# Designing a nanobody against a CBS domain protein: a review of the substitutions

The target is a CBS domain protein from Saccharophagus degradans, and the binder is a nanobody. The chosen site poses a mixed chemical problem: a greasy patch lies among charged residues of both signs. A binder has to bury oily side chains there while giving the charges suitable partners. Nothing here has been tested in a lab; the structures are computed, and each effect is called from how a structure prediction model rates the interface.

Target sequence: MSIKKMMTTRLITAAPTDTVGRLSKIFATLPIHHVLVVEADKLIGVVSDRDVLRNISPFVNTKAEEAKDTFTLSRQAKQIMSKKPVTIRVDRPVREAGKLMLEKKVSLLPVVDENEQLIGVLSWKDVMRFIVE

Starting nanobody sequence: QVQLQESGGGLVQPGGSLRLSCAASGTFFRFSRMGWYRQAPGKERELVASIDYDGNTKYAESVEGRFTISRDNVKNTLYLQMNSLKPEDTAMYYCRDLFTLSWGQGTQVTVSS

Co-folded model of the target and the binder:
Amino acid sequence: MSIKKMMTTRLITAAPTDTVGRLSKIFATLPIHHVLVVEADKLIGVVSDRDVLRNISPFVNTKAEEAKDTFTLSRQAKQIMSKKPVTIRVDRPVREAGKLMLEKKVSLLPVVDENEQLIGVLSWKDVMRFIVE
Amino acid sequence: QVQLQESGGGLVQPGGSLRLSCAASGTFFRFSRMGWYRQAPGKERELVASIDYDGNTKYAESVEGRFTISRDNVKNTLYLQMNSLKPEDTAMYYCRDLFTLSWGQGTQVTVSS
């Protein structure tokens, strides 16, 4: 089983200037937990739903909301993202992906080609399927 | 699977107009930033126009005032209205979904007398 056959090619990306408010709406509406931050077709970071929750005031959309709370929605993906995301080349063994996920404590690996172009993602669930066959 | 299919290209005289369409399926179109790109023979693919999910648009300087990008979120279709066409606009035109980084197959636009 190769990374190419196991990876999902349905990418979900954000611009570095996408706001926390937009990211919150994406995570509230779509069944995803991460977006890939891409600038000029290059992967520059990753934002999780937990990253968004840590960066939004709990008072947004409540009766206690103040201007400083709604300001947290204007923060941008580039300001809250995990920079220099851990990636894997598509030509690498699946077991290497599993080892990398454990060593780097990540549940998602963006997959790149030989030109470092983002072509897919590999989740911990995908690696688990390989291990249990 | 994301599929993008362009249509509306063809041969037109200078000063003429064309309307390109891009039908999208297998995508979250309402959340997508969409773009039109073009590639002339021997040249690099370049951004022509983009539109975000809020409807904000951006245009290359070479087409501003002549081209209009729009979207229909009910039909999941992206459009490019091209007016006052010039020979320099001759290229293969591609639809792109910037949310999923997907490309269409392209439609040829040829502006020639």

Residues are numbered sequentially along each chain, so nanobody positions may differ from standard antibody schemes. On the target, Leu11, Ile12, Ile26, Leu30 and Val38 supply much of the greasy surface. Arg10, Arg22 and Lys25 bring positive charge, and Asp18 and Asp41 bring negative charge.

In the starting model, the binder's first loop (CDR1) places Phe28 and Phe31 on the greasy surface and pairs Arg33 with target Asp18. In the second loop (CDR2), Tyr53 lies against target Arg22. The third loop (CDR3) contributes Arg96, which forms a salt bridge with target Asp41, along with Phe99 and Leu101, which cover greasy ground around Thr13. This design is the first template.

## Trial 1: Phe28 to Gln and Arg33 to Val

These two CDR1 substitutions are made together, and the pair ranks far worse, so the template stays. In the template, Phe28 packs against target Arg10, Ile12 and Leu30, while Arg33 forms a salt bridge with Asp18 and sits near the like-charged Arg22. For the variant, the model finds no placement it trusts, so there are no new contacts to compare. A plausible reason is that Gln is less greasy than Phe and Val cannot pair with an acid, but the two effects cannot be separated.

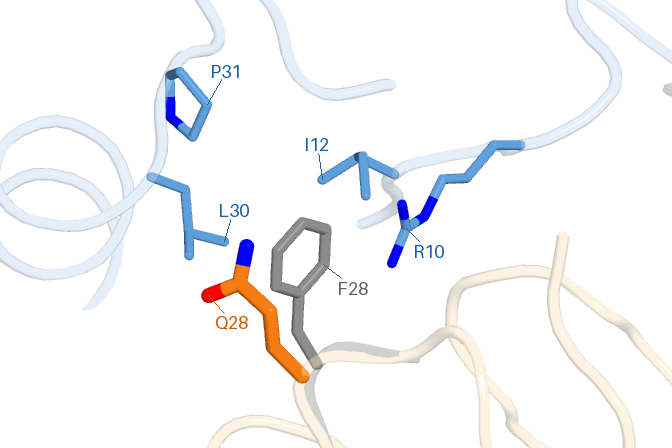
Phe28 to Gln, laid onto the template's pose, with the old side chain in gray, the new one in orange and target residues Arg10, Ile12, Leu30 and Pro31 in blue. In every panel, a dashed line is a polar contact in that particular model; the text counts only contacts that most of the models share.

## Trial 2: Phe31 to Tyr and Leu101 to Gly

Phe31 is in CDR1 and Leu101 in CDR3. Together the substitutions are expected to hurt badly, and the template is kept. Phe31 packs on target Ile26, Thr29 and Leu30, and its backbone hydrogen-bonds to Arg22. Leu101 covers Leu11, Thr13 and Val38. The variant's placement is too uncertain to read. Gly has no side chain with which to cover that greasy surface, which may explain much of the loss, though the Tyr change is not tested alone.

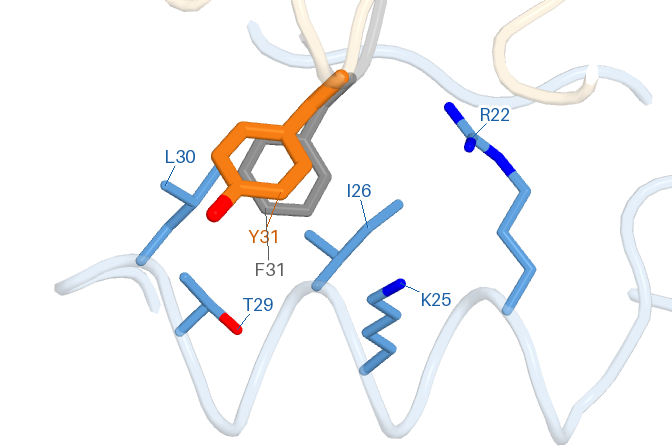
Phe31 to Tyr, laid onto the template's pose, with target residues Arg22, Lys25, Ile26, Thr29 and Leu30.

## Trial 3: Phe28 to Tyr and Arg96 to Phe

One substitution falls in CDR1, the other in CDR3. The result is a far poorer predicted binder, and the template is unchanged. Tyr28 would keep an aromatic ring near target Arg10, Ile12 and Leu30. Phe96, being uncharged, cannot replace the salt bridge between Arg96 and Asp41. That lost charge pair is a reasonable suspect, but the model gives no dependable pose to confirm it.

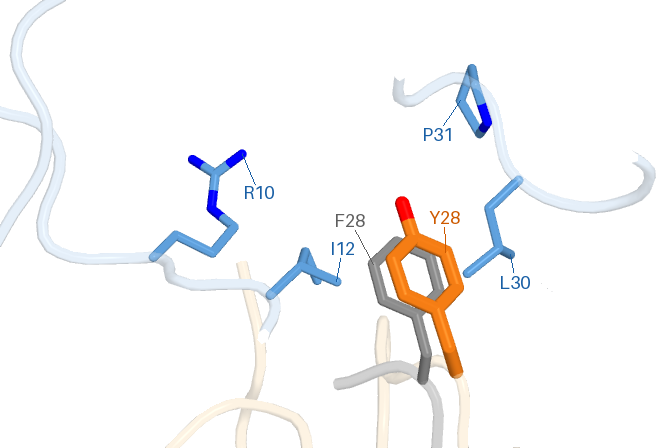
Phe28 to Tyr, with target residues Arg10, Ile12, Leu30 and Pro31.

## Trial 4: Gly26 to Thr and Tyr53 to Val

Here a CDR1 glycine and a CDR2 tyrosine change together. The variant ranks worse and is not carried forward. Before the change, the backbone of Gly26 hydrogen-bonds to target Arg10; Thr26 holds no lasting contact. Val53 still packs on Arg22, as Tyr53 did. Elsewhere, the salt bridge from Arg33 to Asp18 disappears. The loss of these polar links fits the weaker prediction, though the contacts do not show which substitution disturbs Arg33.

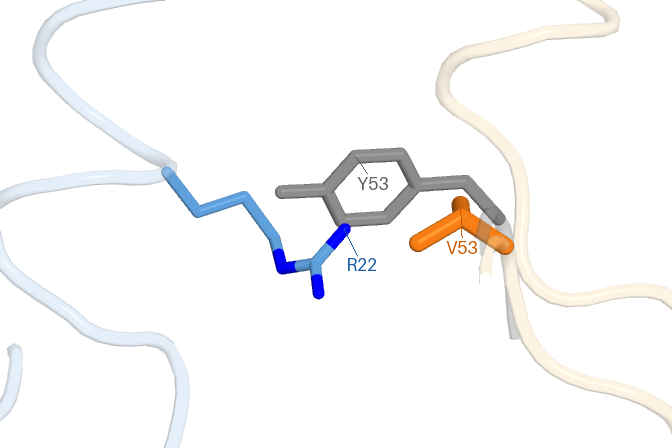
Tyr53 to Val, with target residue Arg22.

## Trial 5: Phe28 to Tyr and Leu98 to Ser

The CDR1 change to Tyr28 returns, this time with a CDR3 substitution. The pair ranks better and becomes the new template. Tyr28 keeps the packing of Phe28 on target Arg10, Ile12 and Leu30 and adds a hydrogen bond to Arg10. At position 98, the backbone hydrogen bond to Thr13 survives the change from Leu to Ser. Tyr probably suits this spot because it combines an aromatic ring with a polar group, but the gain belongs to the pair and cannot be assigned to either member.

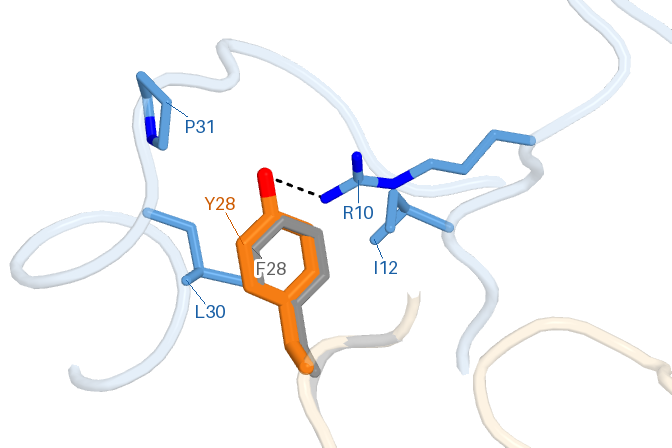
Phe28 to Tyr, with target residues Arg10, Ile12, Leu30 and Pro31.

## Trial 6: Tyr53 to Trp and Leu101 to His

These substitutions fall in CDR2 and CDR3. The variant is expected to bind about as well as the template, which therefore stays in place. Trp53 packs on target Arg22 just as Tyr53 does. His101 keeps contact with Leu11 and Thr13, gives up Val38, and reaches Asp41 and Leu118, with a side-chain hydrogen bond to the backbone of Leu118. Meanwhile, Phe99 loses one of its hydrogen bonds to Thr13. New polar contacts may simply offset those given up.

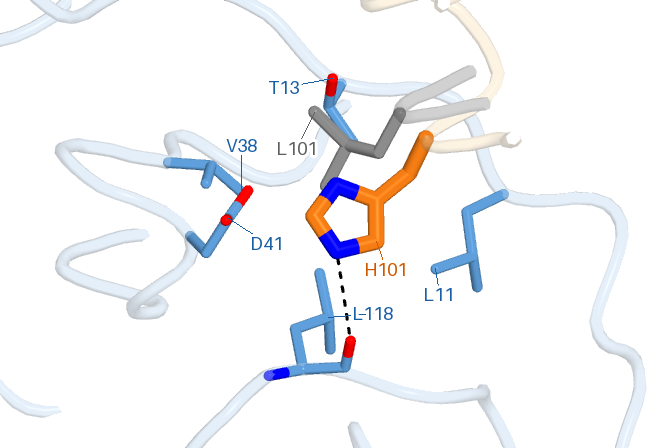
Leu101 to His, with target residues Leu11, Thr13, Val38, Asp41 and Leu118.

## Trial 7: Arg33 to Ser and Arg96 to Tyr

Both substitutions remove a positive charge, one from CDR1 and one from CDR3. The variant is expected to be a weaker binder, and the template holds. In this template Arg33 has only a marginal contact with target Asp18, and Ser33 has none that lasts. The larger visible change is at position 96, where a salt bridge with Asp41 gives way to a faint touch from Tyr. An uncharged side chain cannot restore that pairing, which likely contributes to the drop.

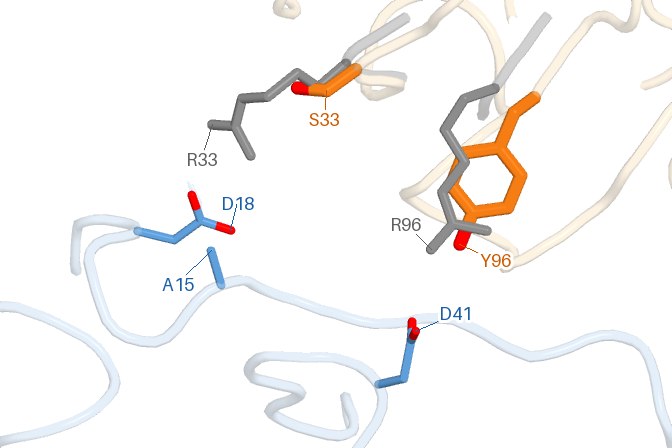
Arg96 to Tyr and Arg33 to Ser, with target residues Ala15, Asp18 and Asp41.

## Trial 8: Gly26 to Trp and Tyr53 to Gln

A large aromatic residue enters CDR1 while CDR2 loses one. This pair is a better predicted binder and becomes the template. Gly26 had scarcely met target Arg10; Trp26 packs on Arg10, Ile12 and Leu30. Tyr28 shifts its packing away from Arg10 and Ile12 and toward Thr29 and Pro31, while Phe31 gains contact with Lys25. Gln53 still lies against Arg22. The added greasy surface of Trp26 is the most visible gain, although Gln53 arrives with it and may also matter.

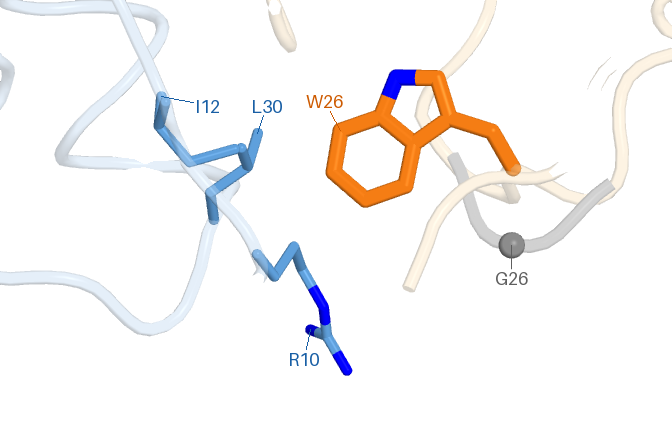
Gly26 to Trp, with target residues Arg10, Ile12 and Leu30.

## Trial 9: Tyr28 to Phe and Asp52 to Asn

The substitutions are in CDR1 and CDR2. Together they rank worse, leaving the template as it was. Phe28 still packs on target Thr29 and Leu30 but loses Pro31. Position 52 has no steady contact with the target before or after. The smaller contact at position 28 agrees with the result, and Phe also lacks Tyr's polar group, but an indirect effect of Asn52 cannot be excluded.

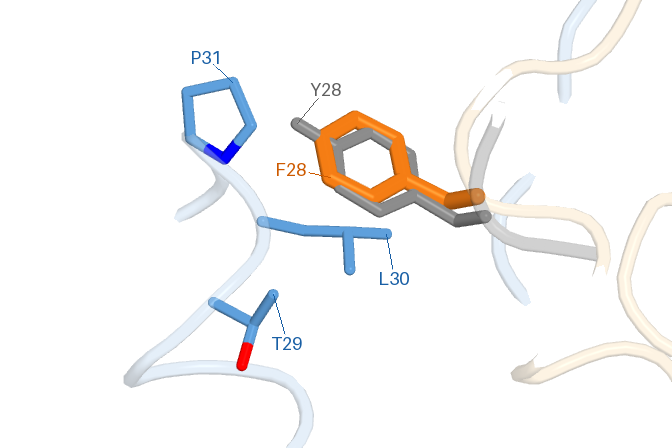
Tyr28 to Phe, with target residues Thr29, Leu30 and Pro31.

## Trial 10: Phe31 to His and Arg96 to His

Histidine is placed in both CDR1 and CDR3. The change is expected to hurt, so the template does not move. His31 retains the backbone hydrogen bond to target Arg22 and gains one to Thr29, yet of the Phe packing only the contact with Leu30 remains. His96 has no steady partner in place of Asp41. Tyr28 also loses Thr29, and Phe99 loses its packing on Thr13. A smaller, more polar ring probably covers the greasy surface less well, on top of the missing salt bridge.

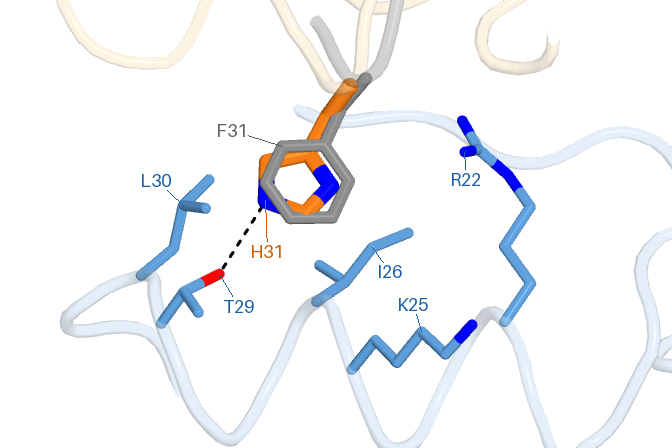
Phe31 to His, with target residues Arg22, Lys25, Ile26, Thr29 and Leu30.

## Trial 11: Arg33 to Lys and Gln53 to Asn

These are conservative substitutions in CDR1 and CDR2, but the pair ranks worse and is set aside. In the current template Arg33 again forms a salt bridge with target Asp18, and Lys33 maintains it, along with the nearby like charge of Arg22. Asn53 exchanges packing on Arg22 for a hydrogen bond to it. Phe99 no longer packs on Thr13. The listed contacts change little, so they explain the result only in part.

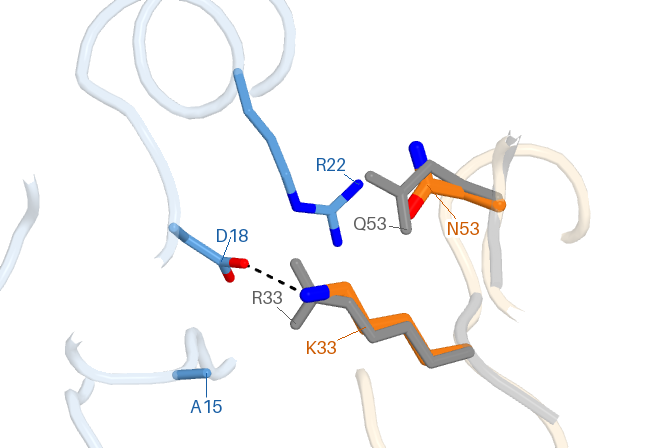
Arg33 to Lys and Gln53 to Asn, with target residues Ala15, Asp18 and Arg22.

## Trial 12: Arg96 to Asn and Thr100 to Ile

Two CDR3 positions change, and the variant is a far poorer predicted binder; the template remains. Arg96 pairs with target Asp41, whereas Thr100 only grazes Leu11 and Ile12. No reliable placement emerges for the variant. Asn is polar but uncharged, so losing the salt bridge is the likelier problem, with any harm from Ile100 left unresolved.

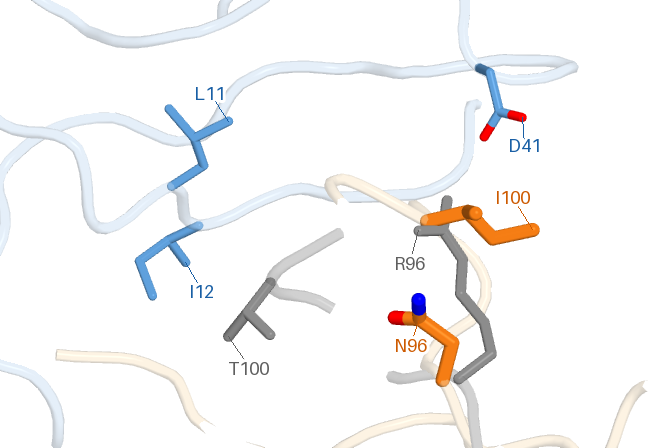
Thr100 to Ile and Arg96 to Asn, laid onto the template's pose, with target residues Leu11, Ile12 and Asp41.

## Trial 13: Phe31 to Trp and Arg96 to His

CDR1 receives a larger aromatic residue and CDR3 again receives His96. The outcome is a weaker predicted binder, and the template stays. Trp31 reproduces every listed contact of Phe31: the backbone hydrogen bond to target Arg22 and the packing on Lys25, Ile26, Thr29 and Leu30. His96, by contrast, loses Asp41. The missing salt bridge is therefore the clearest explanation, though not an isolated one.

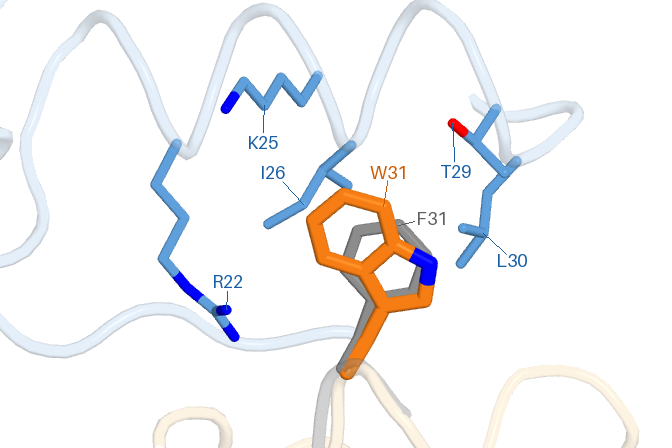
Phe31 to Trp, with target residues Arg22, Lys25, Ile26, Thr29 and Leu30.

## Trial 14: Phe99 to His and Leu101 to His

Both substitutions put histidine into the greasy part of CDR3. The pair ranks far worse and is dropped. Phe99 packs on target Ile12, Thr13, Ile26 and Leu30 and makes two backbone hydrogen bonds to Thr13; Leu101 covers Leu11, Thr13 and Val38. The variant has no pose worth interpreting. Since His101 was tolerated beside Trp53 in an earlier template, His99 is the stronger suspect, perhaps because it is more polar than Phe.

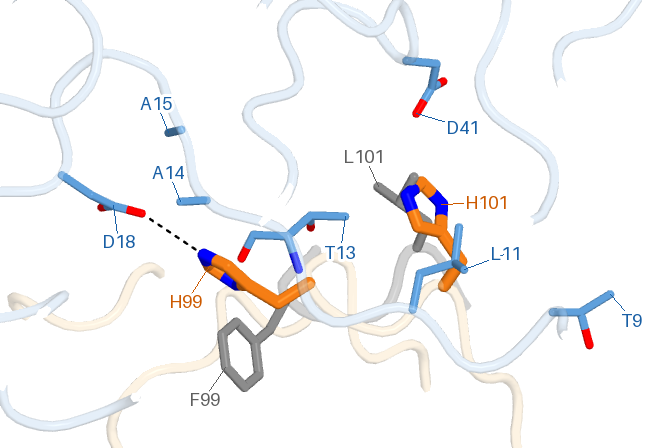
Phe99 to His and Leu101 to His, with target residues Thr9, Leu11, Thr13, Ala14, Ala15, Asp18 and Asp41.

## Trial 15: Trp26 to Tyr and Phe99 to Leu

One aromatic residue in CDR1 is exchanged for another, and one in CDR3 becomes aliphatic. The variant is expected to be a much weaker binder, so the template is retained. Tyr26 keeps no steady contact where Trp26 packed on target Arg10, Ile12 and Leu30. Leu99 preserves both backbone hydrogen bonds to Thr13 but packs only on Ile12. Around them, Tyr28 gains Ile12 but loses Thr29 and Pro31, and Phe31 loses Leu30. Less aromatic surface is a fair explanation, shared between the two positions.

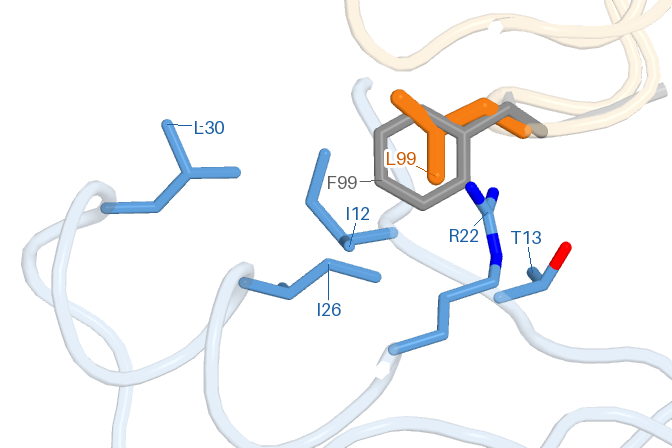
Phe99 to Leu, with target residues Ile12, Thr13, Arg22, Ile26 and Leu30.

## Trial 16: Arg96 to Ile and Leu101 to Ile

Both CDR3 positions become isoleucine. The pair ranks far worse and does not replace the template. Arg96 had its salt bridge with target Asp41, and Leu101 its packing on Leu11, Thr13 and Val38. The model commits to no pose for the variant. Ile96 cannot pair with an acid, which probably matters; whether Ile101 also hurts is unclear, since it remains greasy.

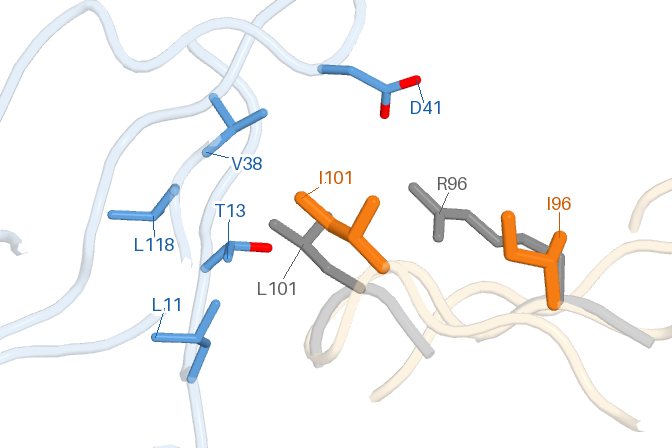
Leu101 to Ile and Arg96 to Ile, laid onto the template's pose, with target residues Leu11, Thr13, Val38, Asp41 and Leu118.

## The best design and what this target wants

The best design is the template set in trial 8. It carries Trp26, Tyr28, Gln53 and Ser98, and it ranks far better than the starting nanobody. Confidence in its predicted interface is moderate.

Final nanobody sequence: QVQLQESGGGLVQPGGSLRLSCAASWTYFRFSRMGWYRQAPGKERELVASIDQDGNTKYAESVEGRFTISRDNVKNTLYLQMNSLKPEDTAMYYCRDSFTLSWGQGTQVTVSS

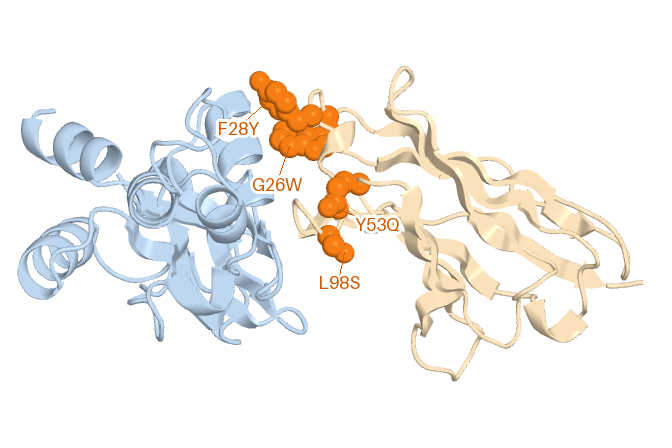
The whole final complex, with the target in pale blue, the binder in pale orange and the side chains that differ from the start as orange spheres.

The predictions favor aromatic side chains on the binder for the greasy surface around target Ile12, Ile26 and Leu30. Trp26, Tyr28, Phe31 and Phe99 fill that role. At position 28, Tyr appears preferable to Phe, while Gln appears only in a failed pair. Trp31 matches the contacts of Phe31, but its own effect remains untested. Thr or Tyr at position 26, and His or Leu at position 99, are best avoided on present evidence.

Arg96 deserves the most protection. Phe, Tyr, His, Asn and Ile all fare worse there, always alongside another substitution, and none restores the salt bridge with target Asp41. Arg33 also looks worth keeping opposite Asp18; Val, Ser and Lys each appear in losing pairs, although Lys keeps the charge pairing.

Some positions seem more forgiving. Position 53 touches target Arg22 with several kinds of side chain, and Gln belongs to the best design. Position 98 works through its backbone, so Ser can serve there. Leu101 is a sound default: His matched it in one pair, while Gly and Ile appear only in failed ones. Because every trial changes two residues, testing single substitutions would be the most useful next step.